# A minibinder against a DUF2147 protein

The surface our binder covers is a loop rich in aromatic and aliphatic side chains, next to strands that carry lysine and arginine. It belongs to a DUF2147 domain-containing protein from Fusobacteriia.

Here is the target sequence: MKKIILGFMLFMTSLTFTQDGYTGYWMMPEGKFIIHIEKAENGEYIGQVAWLKDLYYPEGDKMEGIEQYDRNNSDKSLRVESRKVMGLPVVGELFEKNGKLQDGWIYDSWNGKMYHGSAKLLDENTLKLRGSFDKWGILGLSQKAKRVVNLEKYGILTDGKE

And here is our starting design, a helical minibinder of 90 residues: DDDASGGLSREEIAELLEVLLKLYGGDDDDEEMIERLLENEPIYRAVRELIAQIKEADDDNDEEAEAALAKLIAAVFAFFRQYGDDDDDQ

Folding the sequences together gives this model.
Amino acid sequence: MKKIILGFMLFMTSLTFTQDGYTGYWMMPEGKFIIHIEKAENGEYIGQVAWLKDLYYPEGDKMEGIEQYDRNNSDKSLRVESRKVMGLPVVGELFEKNGKLQDGWIYDSWNGKMYHGSAKLLDENTLKLRGSFDKWGILGLSQKAKRVVNLEKYGILTDGKE
Amino acid sequence: DDDASGGLSREEIAELLEVLLKLYGGDDDDEEMIERLLENEPIYRAVRELIAQIKEADDDNDEEAEAALAKLIAAVFAFFRQYGDDDDDQ
């Protein structure tokens, strides 16, 4: 009895500190798109768009029928159709410190703005992303992303490397 | 030099206000307007309290954080509107 309880507490403590908690596929609010977050060898967490609810611009849009691309980038030279939103880096330079990911950037291609970025796990399946104009996180907003388990539903193929 | 709240110092709040004014079309030379705000104790205290509310609400309550941010923006611009009216030099 005592050994089992002690072993369980140690095991649970180890699980709560794993770096794997941040990686994976995360559905952004309203089901708009999925971000794939990965951890690089230097400890950096990076993320790119892995799925879009609407791959093409809708009827009525200036670019109707064209695959969504980085058309609002602040650098006008990057507003090219070959720079597609699918696969676009949208999170980077995040490092774990003090129980969260911080000191990184978040990019929103639909408004063309870069934000100071941070992220925190609220639970195993909920990642809170915060973007702000200031480095302290004050002039900003948070969004809660949900872990995606059924990747096949979204056409996401892992090619067997996982 | 202001470390009383675990929040931002006076100099850091000045930097934050520069970012805020830039977002609304202000220029980087609004130092005089910012200094007037920082010297007004009631407004400066309100700004610090709202910043603290935003930071504390971040973990649990997005609506509270957003409401505090909206109040912060409103308070800053209400003060600057009165500054302009009083001066007539704007």

Every structure and every effect on binding we discuss is computed, not measured.

The binder's first helix lies against the target loop from Phe133 to Leu139, and its third helix meets target Ile138. Aspartates around the end of that third helix face target Lys120, Lys128 and Arg130. Each trial makes replacements in the best design so far, which we call the parent.

## Around the loop and the neighbouring strands

Trial 1 combines I51V and N61D. Binder Ile51, in the third helix, rests on target Ile138, while Asn61 sits in a binder loop with no lasting contact. The modelled interface improves, and both replacements carry forward. Val51 still meets Ile138 and Asp61 finds no steady partner, so the contacts don't explain the gain.

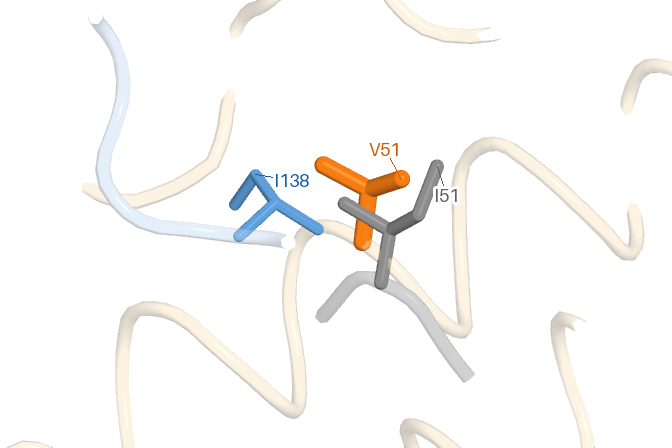
I51V beside target Ile138, with the old side chain in gray, the new one in orange and the target in blue. These views use one predicted model apiece and draw its polar contacts as dashes; the text counts only contacts that most of the models share.

In trial 2 we have L16Y and E66Q. Binder Leu16, in the first helix, nestles among target Asp134, Trp136, Ile138 and Leu139; Glu66, in the fourth, lies against target Leu141. This variant is a far poorer predicted binder. It has no reliable placement on the target, perhaps because tyrosine is too bulky for the leucine's niche.

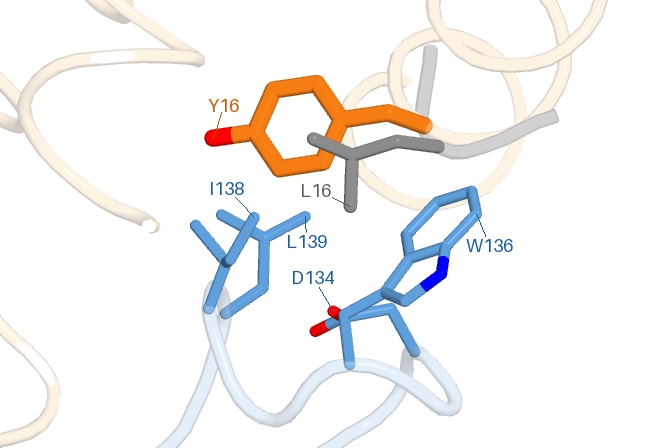
L16Y among target Asp134, Trp136, Ile138 and Leu139.

Trial 3 pairs L23H with D58E. Binder Leu23, in the first helix, touches target Phe133, and Asp58, in the third, makes a backbone hydrogen bond with target Lys128. Predicted binding is about the same, so the parent stays. His23 still meets Phe133, now joined by binder Tyr24. Glu58 keeps the hydrogen bond and lies against target Arg130, forming a salt bridge. Both positions seem to allow some variety.

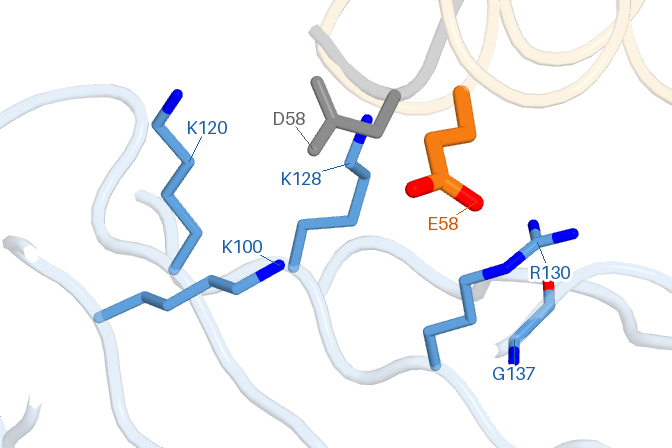
D58E with target Lys100, Lys120, Lys128 and Arg130.

Trial 4 brings L23M and K55I, changing the binder leucine on target Phe133 and a third-helix lysine that leans on target Ile138. The modelled interface deteriorates. Met23 reaches target Leu139 as well as Phe133, and Ile55 stays on Ile138, but binder Asp59 loses its salt bridge to target Lys120. That loss may outweigh the added nonpolar contact.

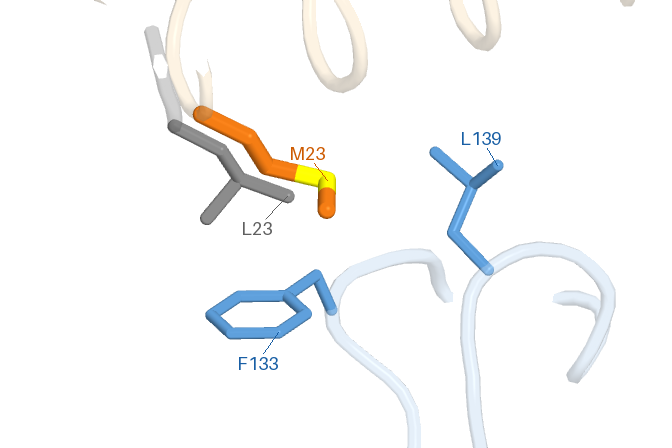
L23M next to target Phe133 and Leu139.

## The first helix and the aromatic loop

For trial 5, the replacements are E12Q and E66V. Binder Glu12 lies against target Trp136, and Glu66 against target Leu141. The modelled interface is essentially unchanged, and we keep the parent. Gln12 holds the tryptophan contact, while Val66 only grazes Leu141, which suggests that neither negative charge is essential.

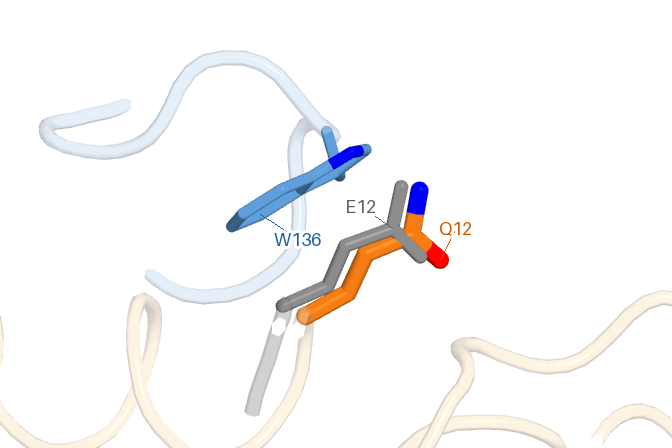
E12Q beside target Trp136.

Trial 6 changes two neighbours, with E15K and L16E. Binder Glu15 forms a salt bridge with target Lys135 and touches Trp136, and Leu16 fills its niche in the target loop. The variant is predicted to bind much worse. No dependable bound arrangement emerges. Plausibly, lysine is repelled by Lys135, while glutamate brings a charge among greasy side chains and close to target Asp134.

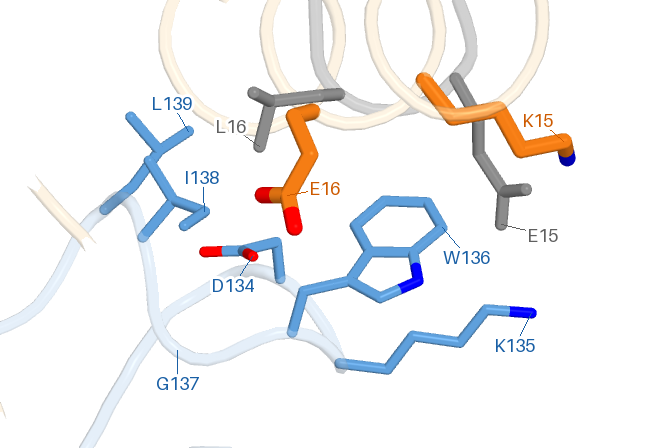
L16E and E15K, laid onto the parent's pose, with target residues Asp134 through Leu139.

Now consider trial 7, L16F with V19T. Binder Leu16 sits against target Trp136 and its neighbours, and Val19, a turn along, touches target Phe133 and Leu139. Here the modelled interface deteriorates sharply. Phe16 keeps the leucine's partners, Thr19 adds target Asp134, and binder Glu12 picks up target Lys135. However, binder Glu15 lets go of Lys135 and Trp136, and Val51 leaves target Ile138. The larger ring may shift the helix, and threonine's hydroxyl may suit the nonpolar patch poorly.

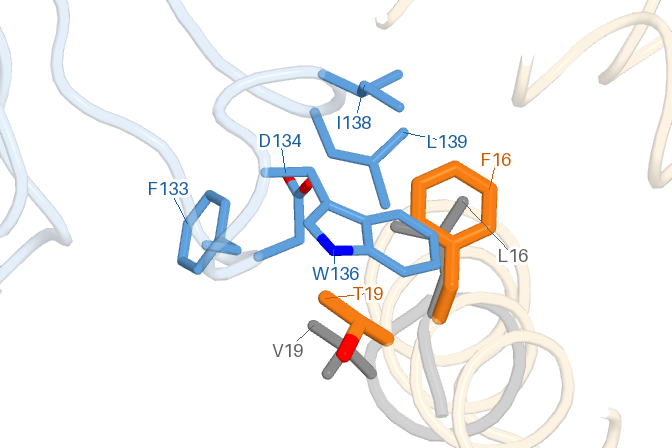
L16F and V19T with target Phe133, Asp134, Trp136, Ile138 and Leu139.

Trial 8 makes E12N, where the binder's glutamate rests on target Trp136, and V19L, where its valine meets target Phe133 and Leu139. We get a much poorer predicted binder. Both positions keep their partners and Leu19 also reaches target Asp134, but the salt bridge from binder Glu15 to target Lys135 disappears. A longer side chain at position 19 may nudge the helix out of place.

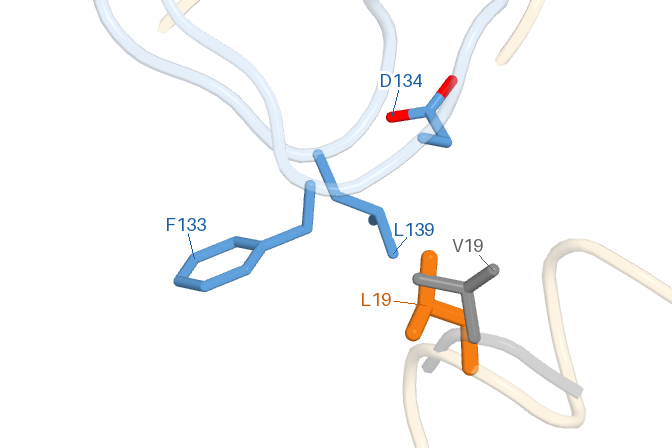
V19L near target Phe133, Asp134 and Leu139.

In trial 9, E15Q accompanies V19Y. Binder Glu15 engages target Lys135 and Trp136, while Val19 lies on Phe133 and Leu139. The result is predicted to bind far worse, and its position on the target is uncertain. Glutamine cannot form a salt bridge, and tyrosine probably needs more room than valine leaves.

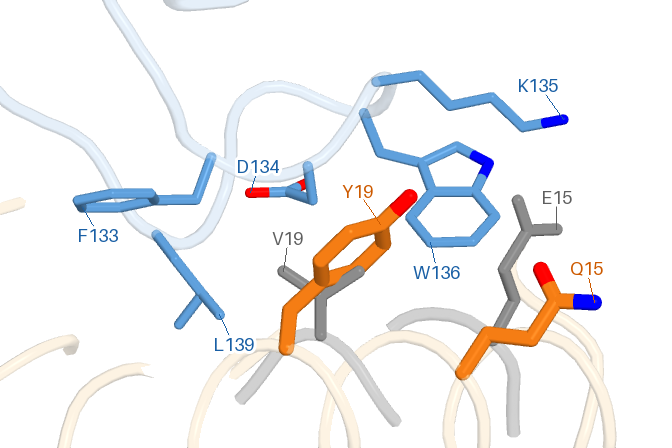
V19Y and E15Q with target Phe133, Lys135, Trp136 and Leu139.

Trial 10 takes E15K together with D60E. Binder Glu15 is again the partner of target Lys135 and Trp136; Asp60, in a binder loop, just brushes target Lys128. This is a poorer predicted binder. Lys15 still touches Trp136 but has no salt bridge, and Glu60 makes no steady contact. The charge reversal beside Lys135 seems the likelier cause.

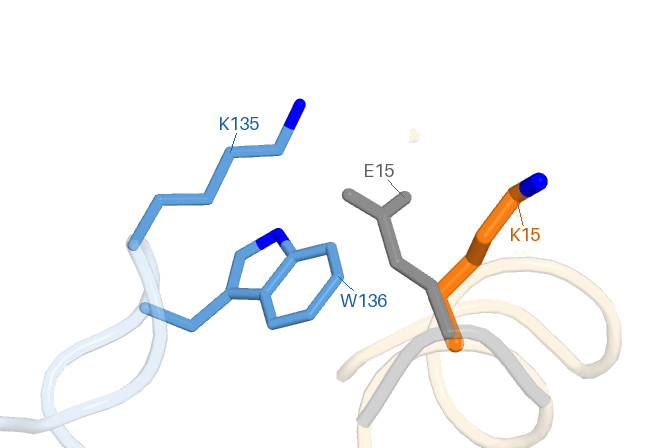
E15K beside target Lys135 and Trp136.

With trial 11 come V19I and A57E. Binder Val19 contacts target Phe133 and Leu139, whereas Ala57, in the third helix, has no regular partner. The modelled interface deteriorates. Ile19 trades Phe133 for Asp134, and Glu57 scarcely reaches target Lys120. Binder Leu50 takes over from Lys55 on target Ile138, and the binder loses Glu15's salt bridge and Asp58's backbone hydrogen bond. Even one extra carbon at position 19 may disturb the fit, though A57E could share the blame.

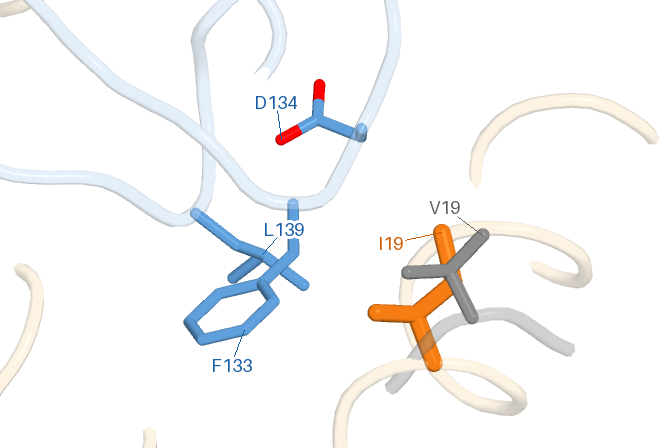
V19I with target Phe133, Asp134 and Leu139.

Trial 12 introduces E12V and L16R. Both original binder residues touch target Trp136, with Leu16 also meeting Asp134, Ile138 and Leu139. The design is predicted to bind far worse. It settles into no convincing complex, and a reasonable guess is that long, charged arginine cannot fit the leucine's mostly nonpolar niche.

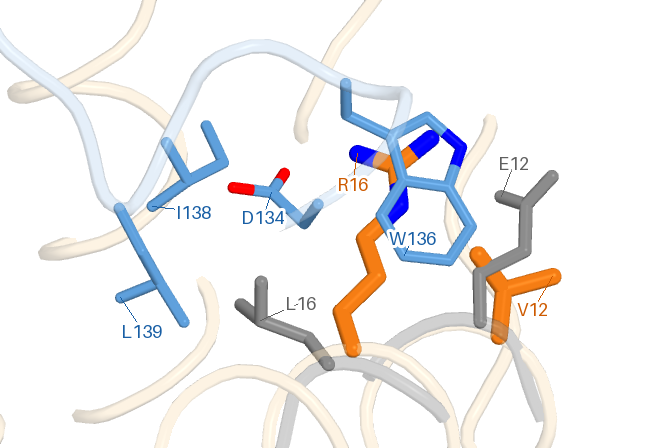
L16R and E12V, laid onto the parent's pose, with target Asp134, Trp136, Ile138 and Leu139.

## The far end of the loop and the basic strands

Trial 13 joins L20Q to D59G. Binder Leu20, in the first helix, rests on target Leu139, and Asp59, in a binder loop, pairs with target Lys120. The modelled interface deteriorates greatly. Gln20 hardly meets Leu139, and Gly59 only skims target Lys128, Arg130 and Ser142. Binder Asp60 replaces Asp62 as the salt-bridge partner of Lys128. Weaker nonpolar packing and the missing charge at position 59 could both contribute.

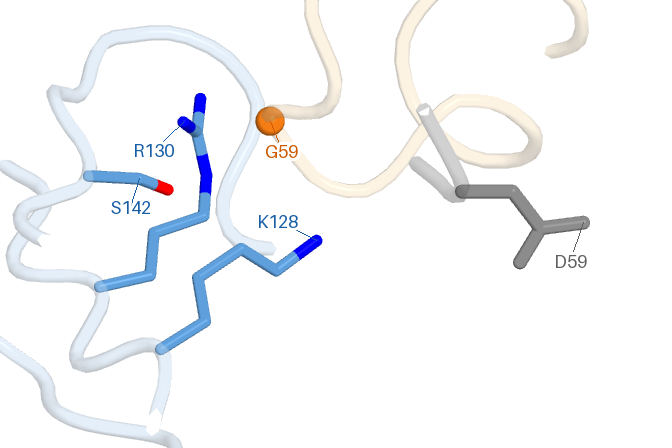
D59G, with the parent laid onto the new pose, near target Lys128, Arg130 and Ser142.

In trial 14 we look at I54S and A57E, both in the third helix. Binder Ile54 presses on target Ile138, and Ala57 has no lasting contact. The pair gives a far poorer predicted binder. Ser54 makes only glancing contact with Ile138, and Glu57 finds no partner. Binder Leu50 gains Ile138 as Lys55 loses it, and Asp58's hydrogen bond and Asp59's salt bridge both go. Serine is probably too small and polar to cover the target's isoleucine.

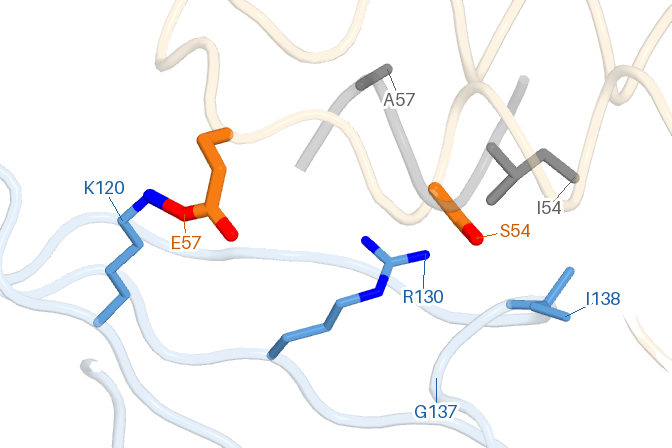
I54S and A57E with target Lys120, Arg130, Gly137 and Ile138.

Trial 15 combines D58V and L69Q. Binder Asp58 has its backbone hydrogen bond with target Lys128, and Leu69, in the fourth helix, touches target Leu139. The variant is predicted to bind better and becomes the parent. Val58 keeps the hydrogen bond and rests against target Arg130. Gln69 stays on Leu139 and adds a hydrogen bond to the backbone of target Gly140. Binder Asp59 moves its salt bridge to target Lys100, while Asp60 takes up Lys120. The added packing and polar contacts may all help, but we cannot credit either replacement alone.

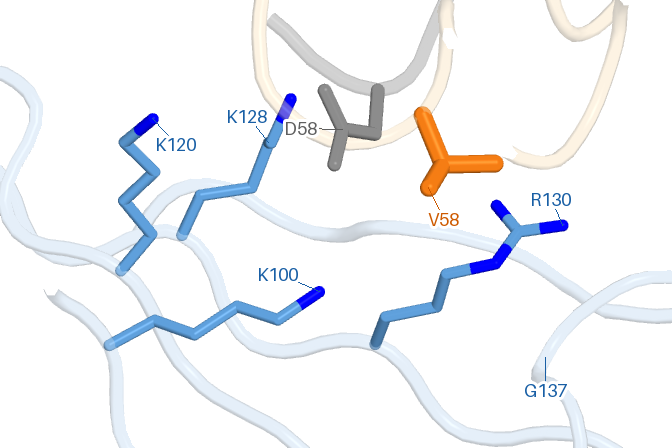
D58V with target Lys100, Lys120, Lys128 and Arg130.

## The whole interface

The best design overall comes from trial 15 and carries I51V, D58V, N61D and L69Q. It is a far better predicted binder than the start, with a confidently modelled interface.

Its sequence is: DDDASGGLSREEIAELLEVLLKLYGGDDDDEEMIERLLENEPIYRAVRELVAQIKEAVDDDDEEAEAAQAKLIAAVFAFFRQYGDDDDDQ

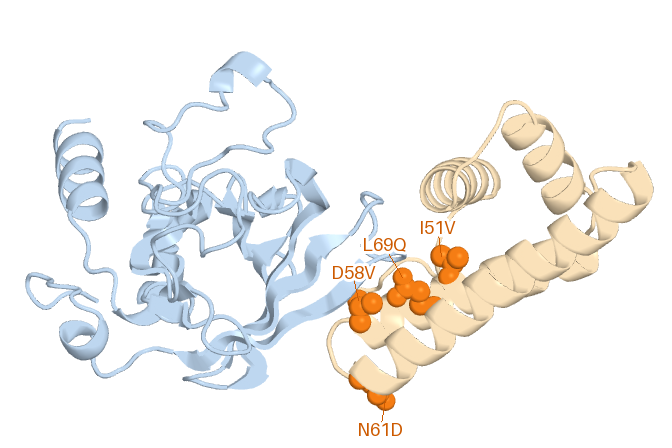
The final complex, with the target in pale blue, the binder in pale orange and side chains that differ from the start as orange spheres.

So what does this target want? Our replacements come in pairs, so preferences at single positions are inferences. Against the target loop, the predictions favor nonpolar binder side chains of the right size: leucine at 16 and 20, valine at 19 and isoleucine at 54. They also favor binder Glu15 opposite target Lys135. Toward the basic strands, they favor binder aspartates at 59, 60 and 62, along with valine at 58 paired with a glutamine at 69 that reaches the target's backbone.

The predictions argue against aromatic or charged residues at binder position 16, larger or polar ones at 19, a positive charge at 15, and polar replacements at 20 or 54.